Biochemist: The target is a CheY-like chemotaxis protein from Thalassotalea: MQILVVDDKVNIHESIISLLQQYNVDVDVAINGLDGYEKAIVADYDLYIIDHLMPIMDGLQLVKSLKSRPNTADAPILFMTTKQLSYVEKLAEFPLFSAVIHKPIVPESFYQVINQLLPQNTVRQSL

The starting minibinder is: QKKSFEELQNEFISYFIYLREEGGKKDKKTWKELEEALALLLKYFPDDEEVKYLKERAEELRKQ

In silico complex, binder last:
């Protein structure tokens, strides 16, 4: 199980990796939408966790590019944003998201969404 | 009349993705468009870190 986390902030990468440690998953990171796109075309990911606003190529551009490619179009997208849900729901890209999570990331909300997007057999037993 | 930094950057990204999606196929016209966008970015924003990053990505794409 491979997850790509696309965000221009290293502390967000570290936070999500820490939250995903209780899952049986491998996590790659990307620092902008173009970096994420280039990684997505050379590897297979089962979930994309994509930030909304990034330099160079933003999350909306990346989601559109991934959904336009047969090899990446079927993978679920968890969209992360600081924008109000009412704004996000009006985006043309909104139907392309599998779920939306608001930043700052709350662990319980993150786990609820991840558990819905990942197969049940990927969850590690916590001690 | 003049294209903004954001417009030039978005054009570069669109051309880059197109060239990448064709499986290494080299469309000379699209390459010229990508190089023109990059040249303008470098001319007007020579010290910009995002422009330097795009230059590096174009160099890597040429090697493929």
């Amino acid at each position: 199980m491979q997850i790509l986390v696309v965000d221009d902030k290293v502390n967000i990468h570290e936070s999500i990796i820490s939250l995903l440690q209780q899952y049986n998953v491998d996590v790659d990171v990307a620092i902008n939408g173009l970096d994420g796109y280039e990684k997505a075309i050379v590897a297979d990911y089962d979930l994309y966790i994509i930030d909304h606003l990034m330099p160079i190529m933003d999350g909306l551009q990346l989601v559109k590019s991934l959904k336009s490619r047969p090899n990446t179009a079927d993978a679920p997208i968890l969209f992360m944003t600081t924008k109000q849900l009412s704004y996000v729901e009006k985006l043309a890209e909104f139907p392309l998201f599998s779920a939306v999570i608001h930043k700052p990331i709350v662990p319980e909300s993150f786990y609820q969404v991840i558990n819905q997007l990942l197969p049940q057999n990927t969850v590690r037993q916590s001690l | 009349q003049k294209k903004s930094f954001e417009e030039l950057q978005n054009e570069f990204i669109s051309y880059f993705i197109y060239l990448r999606e064709e499986g290494g196929k080299k469309d000379k016209k699209t390459w010229k468009e990508l190089e023109e966008a990059l040249a303008l970015l470098l001319k007007y924003f020579p010290d910009d870190e995002e422009v330097k990053y795009l230059k590096e990505r174009a160099e890597e794409l040429r090697k493929q």

All structures here are computed, and each swap's effect is inferred from how a prediction model scores the interface, not from measurement.

What happens when the binder takes Phe16 to Tyr, Arg20 to Gln, Glu50 to Arg and Tyr53 to Arg?

Structural biologist: It is predicted to bind far worse, so the start remains the parent sequence. Originally Phe16 and Arg20 cover the target's helical Leu34, Tyr37, Glu38 and Ile41, while Glu50 and Tyr53 meet its loop residue Ile56. The variant has no reliable placement, so no single swap can be blamed.

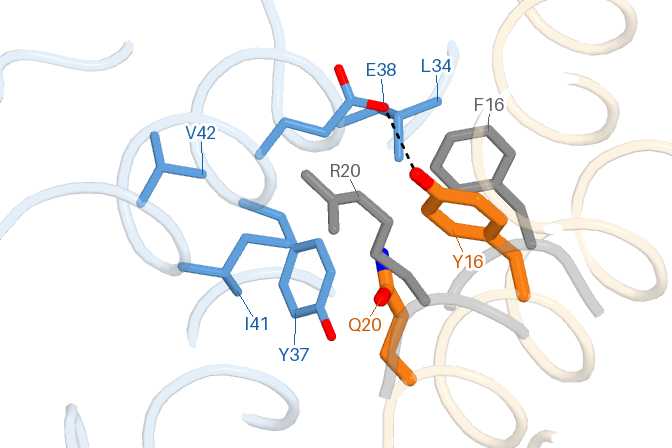
Phe16 to Tyr and Arg20 to Gln near target Leu34, Tyr37 and Glu38, with old side chains gray, new ones orange and target residues blue. In every panel, a dashed line is a polar contact in that particular model; only those that persist from model to model count as bonds in the text.

Biochemist: And Ile13 to Val with Leu40 to Glu?

Structural biologist: A predicted gain, and both swaps enter the parent sequence. In the first helix, Ile13 touches the target's Leu34 and Met57; the smaller valine touches Ile56 and Met57. Binder position 40 makes no lasting contact either way, and Tyr53 loses its hydrogen bond to target Asn32. Valine may fit more easily, but neither swap is isolated.

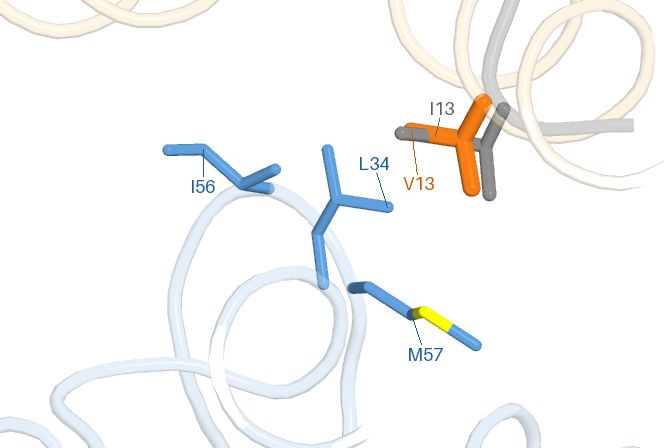
Ile13 to Val beside target Leu34, Ile56 and Met57.

Biochemist: What about Gln1 to Asn, Ser4 to Thr, Glu21 to Thr and Lys52 to Leu?

Structural biologist: That is inferior by the score and is dropped. Only Glu21, in a binder loop, engages the target, hydrogen-bonding to Tyr37 and forming a salt bridge with Arg69. Threonine does neither, though the other swaps could matter too.

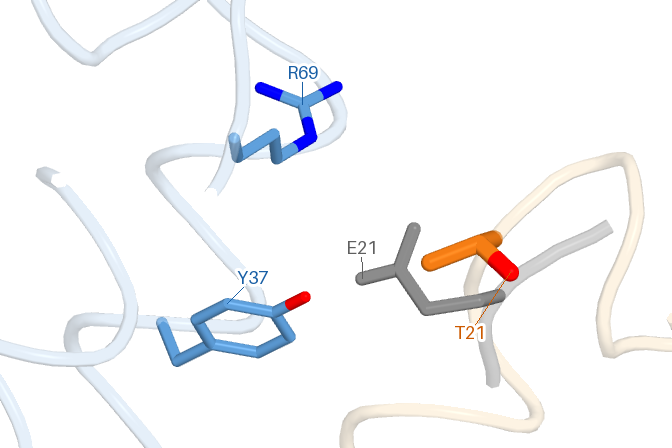
Glu21 to Thr with target Tyr37 and Arg69.

Biochemist: Suppose we combine Glu6 to Lys, Ile17 to Val, Glu21 to Thr and Leu54 to Val?

Structural biologist: This variant is predicted to bind better and becomes the parent sequence. Val17 gives up isoleucine's contact with target Met57 but stays against Tyr37, adding a backbone hydrogen bond to it. Lys6, Thr21 and Val54 only graze the target. Binder Arg20 gains a salt bridge to Glu38, Arg57 gains contact with Leu34, and Tyr53 recovers its bond to Asn32. Smaller side chains may let the helices settle, and Glu21's salt bridge appears dispensable here.

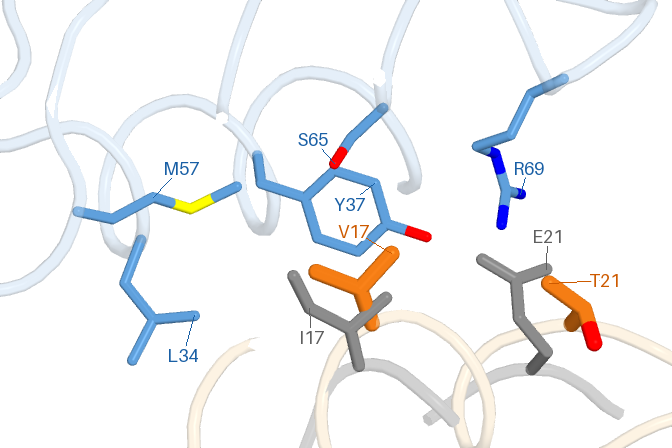
Ile17 to Val and Glu21 to Thr near target Tyr37, Met57 and Arg69.

Biochemist: How do Tyr53 to Thr and Val54 to Phe fare, in the third helix?

Structural biologist: They bring a large predicted loss and are discarded. Both new residues touch the target's Ile56, but threonine lacks tyrosine's reach to Asn32. Binder Gln9 and Val13 also stop nestling against Ile56, and new hydrogen bonds from Gln9 apparently cannot compensate.

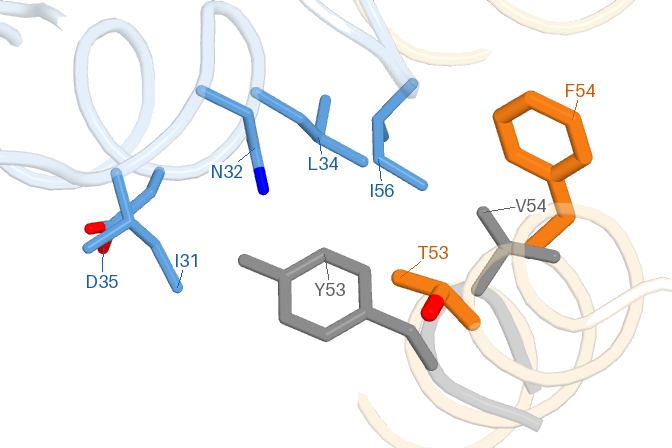
Tyr53 to Thr and Val54 to Phe near target Asn32 and Ile56.

Biochemist: Take Phe12 to Trp, Phe16 to Lys, Val17 to Thr and Glu50 to Val.

Structural biologist: Far inferior by the score, with no dependable complex, so the parent sequence stays. Replacing the Phe16 ring with a charge, and making position 17 polar, may spoil the greasy contacts with target Leu34 and Tyr37.

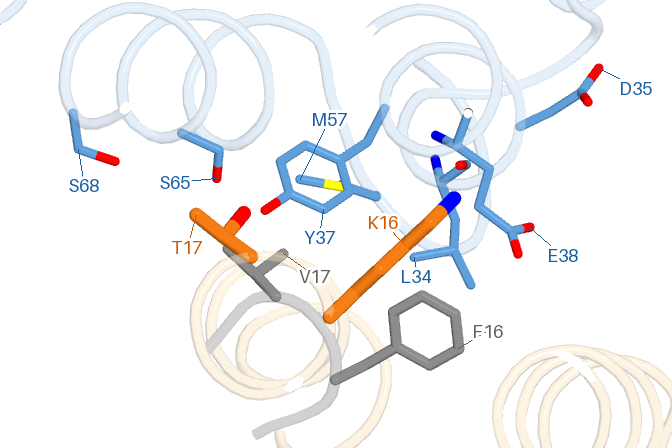
Val17 to Thr and Phe16 to Lys, overlaid on the parent's pose, near target Leu34, Tyr37 and Glu38.

Biochemist: What of Val13 to Glu, Arg20 to Lys, Tyr53 to Phe and Val54 to Ser?

Structural biologist: Predicted binding is much worse, so none is kept. The binder docks differently, with positions 20, 53 and 54 off the target. Glu13 still meets target Ile56 but loses Met57; a carboxylate plausibly suits that hydrophobic patch poorly.

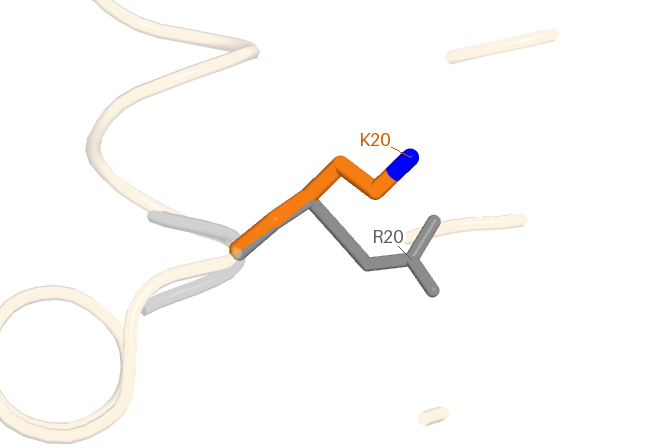
Arg20 to Lys, with the old binder overlaid on the new pose and no target residue near enough to draw.

Biochemist: And Phe16 to Tyr, Glu50 to Met, Tyr53 to Phe and Arg57 to Met?

Structural biologist: Those are set aside as a large predicted loss. Tyr16 adds a hydrogen bond to target Glu38, and Met50 reaches Pro55. However, Phe53 has no hydroxyl for Asn32, the binder's Met57 cannot keep arginine's salt bridge to Glu38, and Val17's backbone bond disappears. Extra hydrophobic contact seems a poor substitute for these polar links.

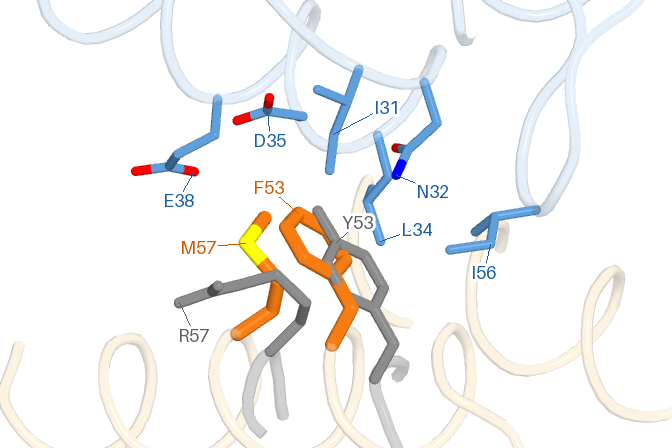
Tyr53 to Phe and Arg57 to Met near target Asn32, Leu34, Glu38 and Ile56.

Biochemist: How about Phe45 to Tyr with Glu50 to Gln?

Structural biologist: The score rates it inferior, and the parent sequence holds. Position 45 stays off the target, and Gln50 lies against target Ile56 as glutamate does. Binder Tyr53 loses its bond to Asn32, but that also accompanied an earlier gain, so the cause is unclear.

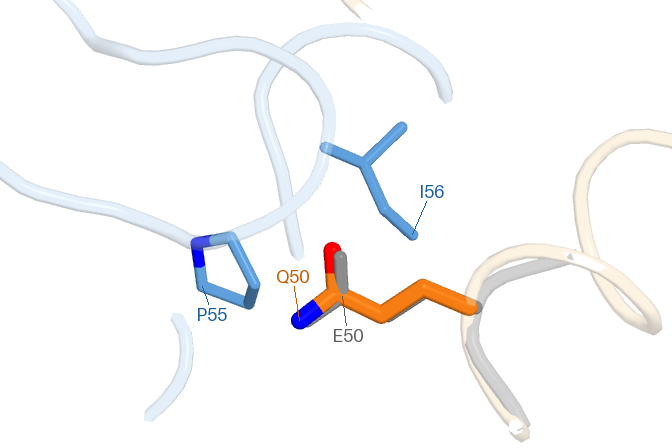
Glu50 to Gln beside target Pro55 and Ile56.

Biochemist: What comes of Lys6 to His, Val17 to Ile, Tyr53 to Gln and Arg57 to Gln?

Structural biologist: It is expected to bind far worse and is not retained. No trustworthy arrangement emerges. Glutamines supply neither the ring that lies on target Asn32 and Ile56 nor the charge that pairs with Glu38, which may contribute.

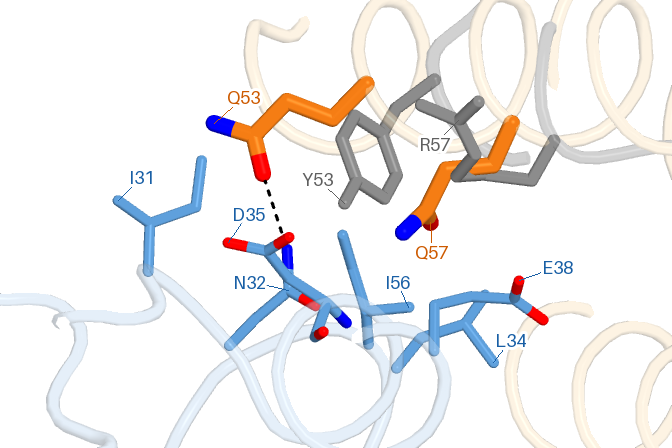
Tyr53 to Gln and Arg57 to Gln near target Asn32, Glu38 and Ile56.

Biochemist: Consider Asn10 to Thr, Phe16 to Arg, Val17 to Leu and Val54 to Ser.

Structural biologist: A heavy predicted loss leaves the parent sequence in place. The docking is too uncertain to read, but the swaps disturb Asn10's hydrogen bond to target Gln61 and the residues facing Leu34 and Tyr37 all at once.

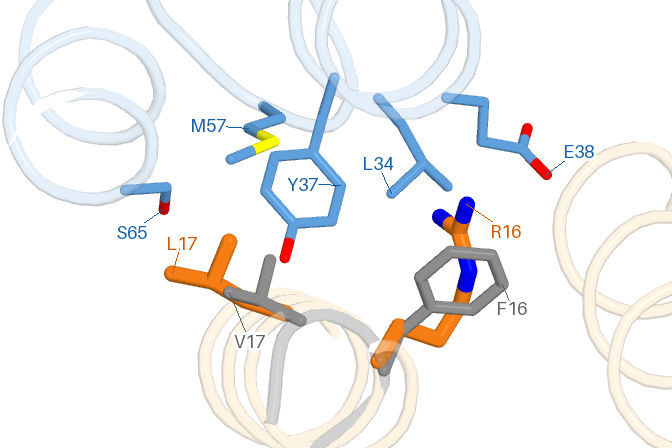
Val17 to Leu and Phe16 to Arg, overlaid on the parent's pose, near target Leu34, Tyr37 and Glu38.

Biochemist: And just Lys6 to Glu with Val17 to Leu?

Structural biologist: That pair is far inferior by the score and is dropped. Leu17 touches target Tyr37 and Met57 but lacks the backbone bond, and Tyr53's bond to Asn32 goes too. Leucine may be too bulky, although Glu6, which loses lysine's light touch on Ile56, could share responsibility.

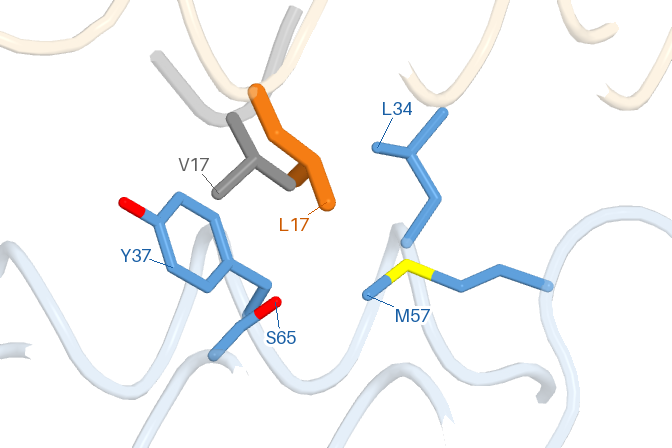
Val17 to Leu near target Tyr37 and Met57.

Biochemist: What do Phe16 to Val, Arg20 to Tyr, Thr21 to Gln and Glu35 to Asp do?

Structural biologist: They are predicted to bind worse, so nothing carries forward. Tyr20 still covers target Tyr37 and Ile41, but offers Glu38 a hydrogen bond instead of a salt bridge. Val16 hardly reaches Leu34, and binder Gln9 and Val13 slip off Ile56. New backbone bonds elsewhere seem not to offset this.

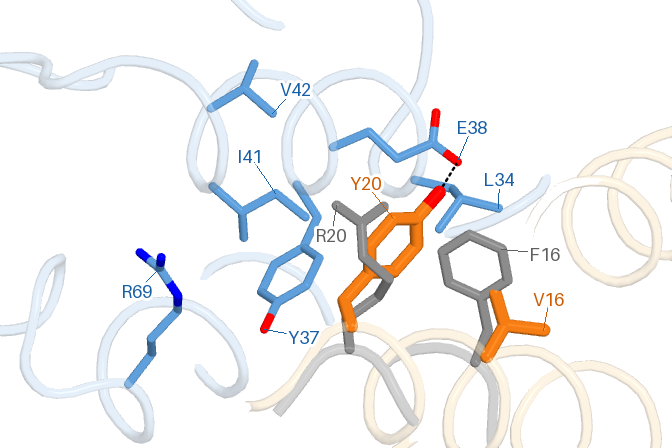
Arg20 to Tyr and Phe16 to Val near target Leu34, Tyr37, Glu38 and Ile41.

Biochemist: What about Lys6 to Arg, Phe16 to Ala, Arg20 to Leu and Glu50 to Arg?

Structural biologist: The predicted loss is large, and the parent sequence stands. The binder shifts: Arg50 touches target Pro55 and Ile56, but positions 6, 16 and 20 lose contact. Removing both ring and charge probably loosens the hold on the target's helix.

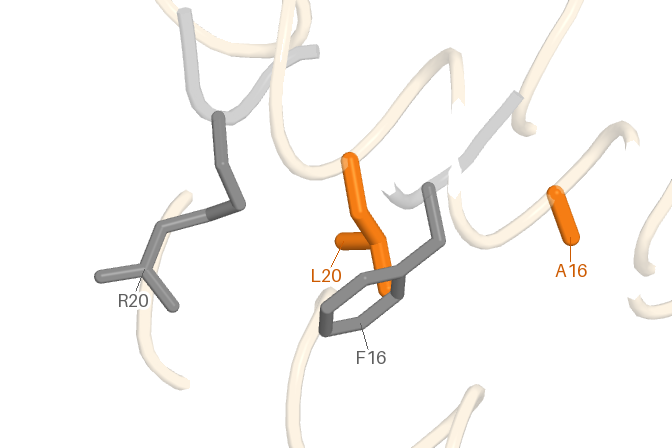
Arg20 to Leu and Phe16 to Ala, with the old binder overlaid on the new pose and no target residue near enough to draw.

Biochemist: And Gln9 to Ile, Val13 to Trp, Phe16 to Arg and Glu50 to Phe?

Structural biologist: Much inferior by the score, with no convincing placement, so it is discarded. Binder positions 9, 13 and 50 surround target Ile56, where large rings may crowd each other, and Phe16 is lost as well.

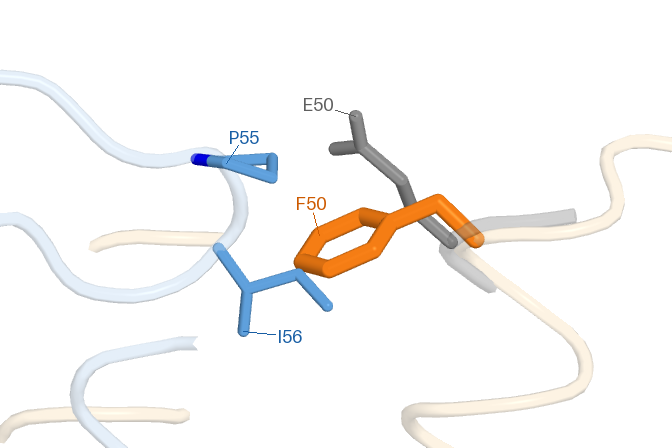
Glu50 to Phe, overlaid on the parent's pose, beside target Pro55 and Ile56.

Biochemist: How does Phe16 to Ile with Val17 to Ala fare?

Structural biologist: It is predicted to bind far worse and is not adopted. The model cannot settle on a complex. Both residues stay hydrophobic but shrink, suggesting that target Leu34 and Tyr37 need partners of suitable size and shape.

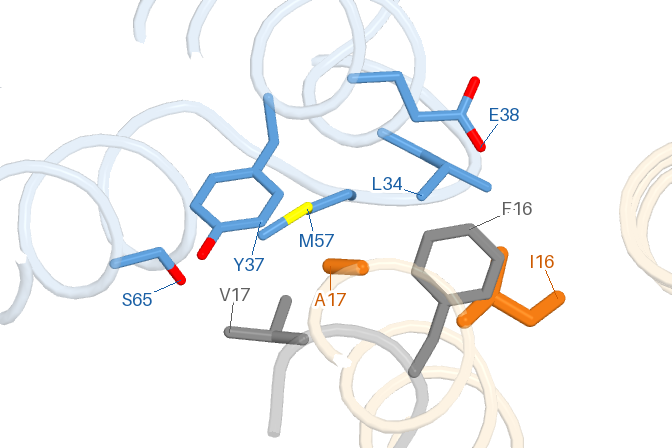
Val17 to Ala and Phe16 to Ile near target Leu34, Tyr37 and Glu38.

Biochemist: Which design is best overall?

Structural biologist: The one carrying Glu6 to Lys, Ile13 to Val, Ile17 to Val, Glu21 to Thr, Leu40 to Glu and Leu54 to Val. It is far superior to the start by the score, with a confidently predicted interface: QKKSFKELQNEFVSYFVYLRTEGGKKDKKTWKELEEALAELLKYFPDDEEVKYVKERAEELRKQ

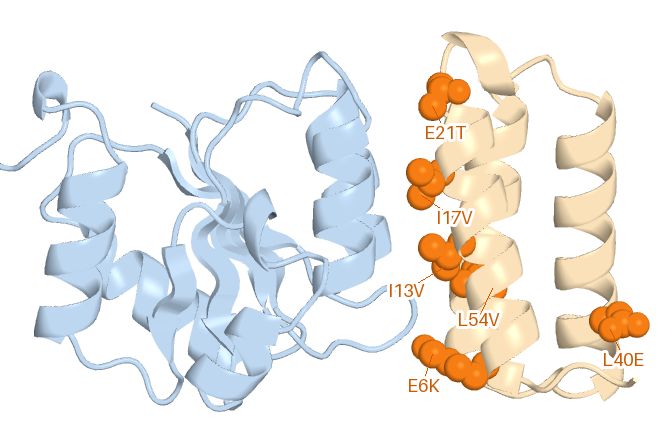
The whole final complex, target pale blue and binder pale orange, with side chains that differ from the start as orange spheres.

Biochemist: So what does this target want?

Structural biologist: The predictions favor compact hydrophobic residues at binder positions 13 and 17, against target Ile56 and Met57 and against Tyr37 respectively, with Phe16's ring over Leu34. Arg20 and Arg57 pair with target Glu38 while covering nonpolar neighbors. Tyr53 offers a ring and a hydroxyl at Asn32, Asn10 bonds to Gln61, and Gln9 and Glu50 flank Ile56.

Since the swaps come in groups, individual roles remain inferences. Still, the predictions argue against replacing Phe16 or Tyr53, neutralizing either arginine, putting charge at position 13, or crowding Ile56 with extra rings.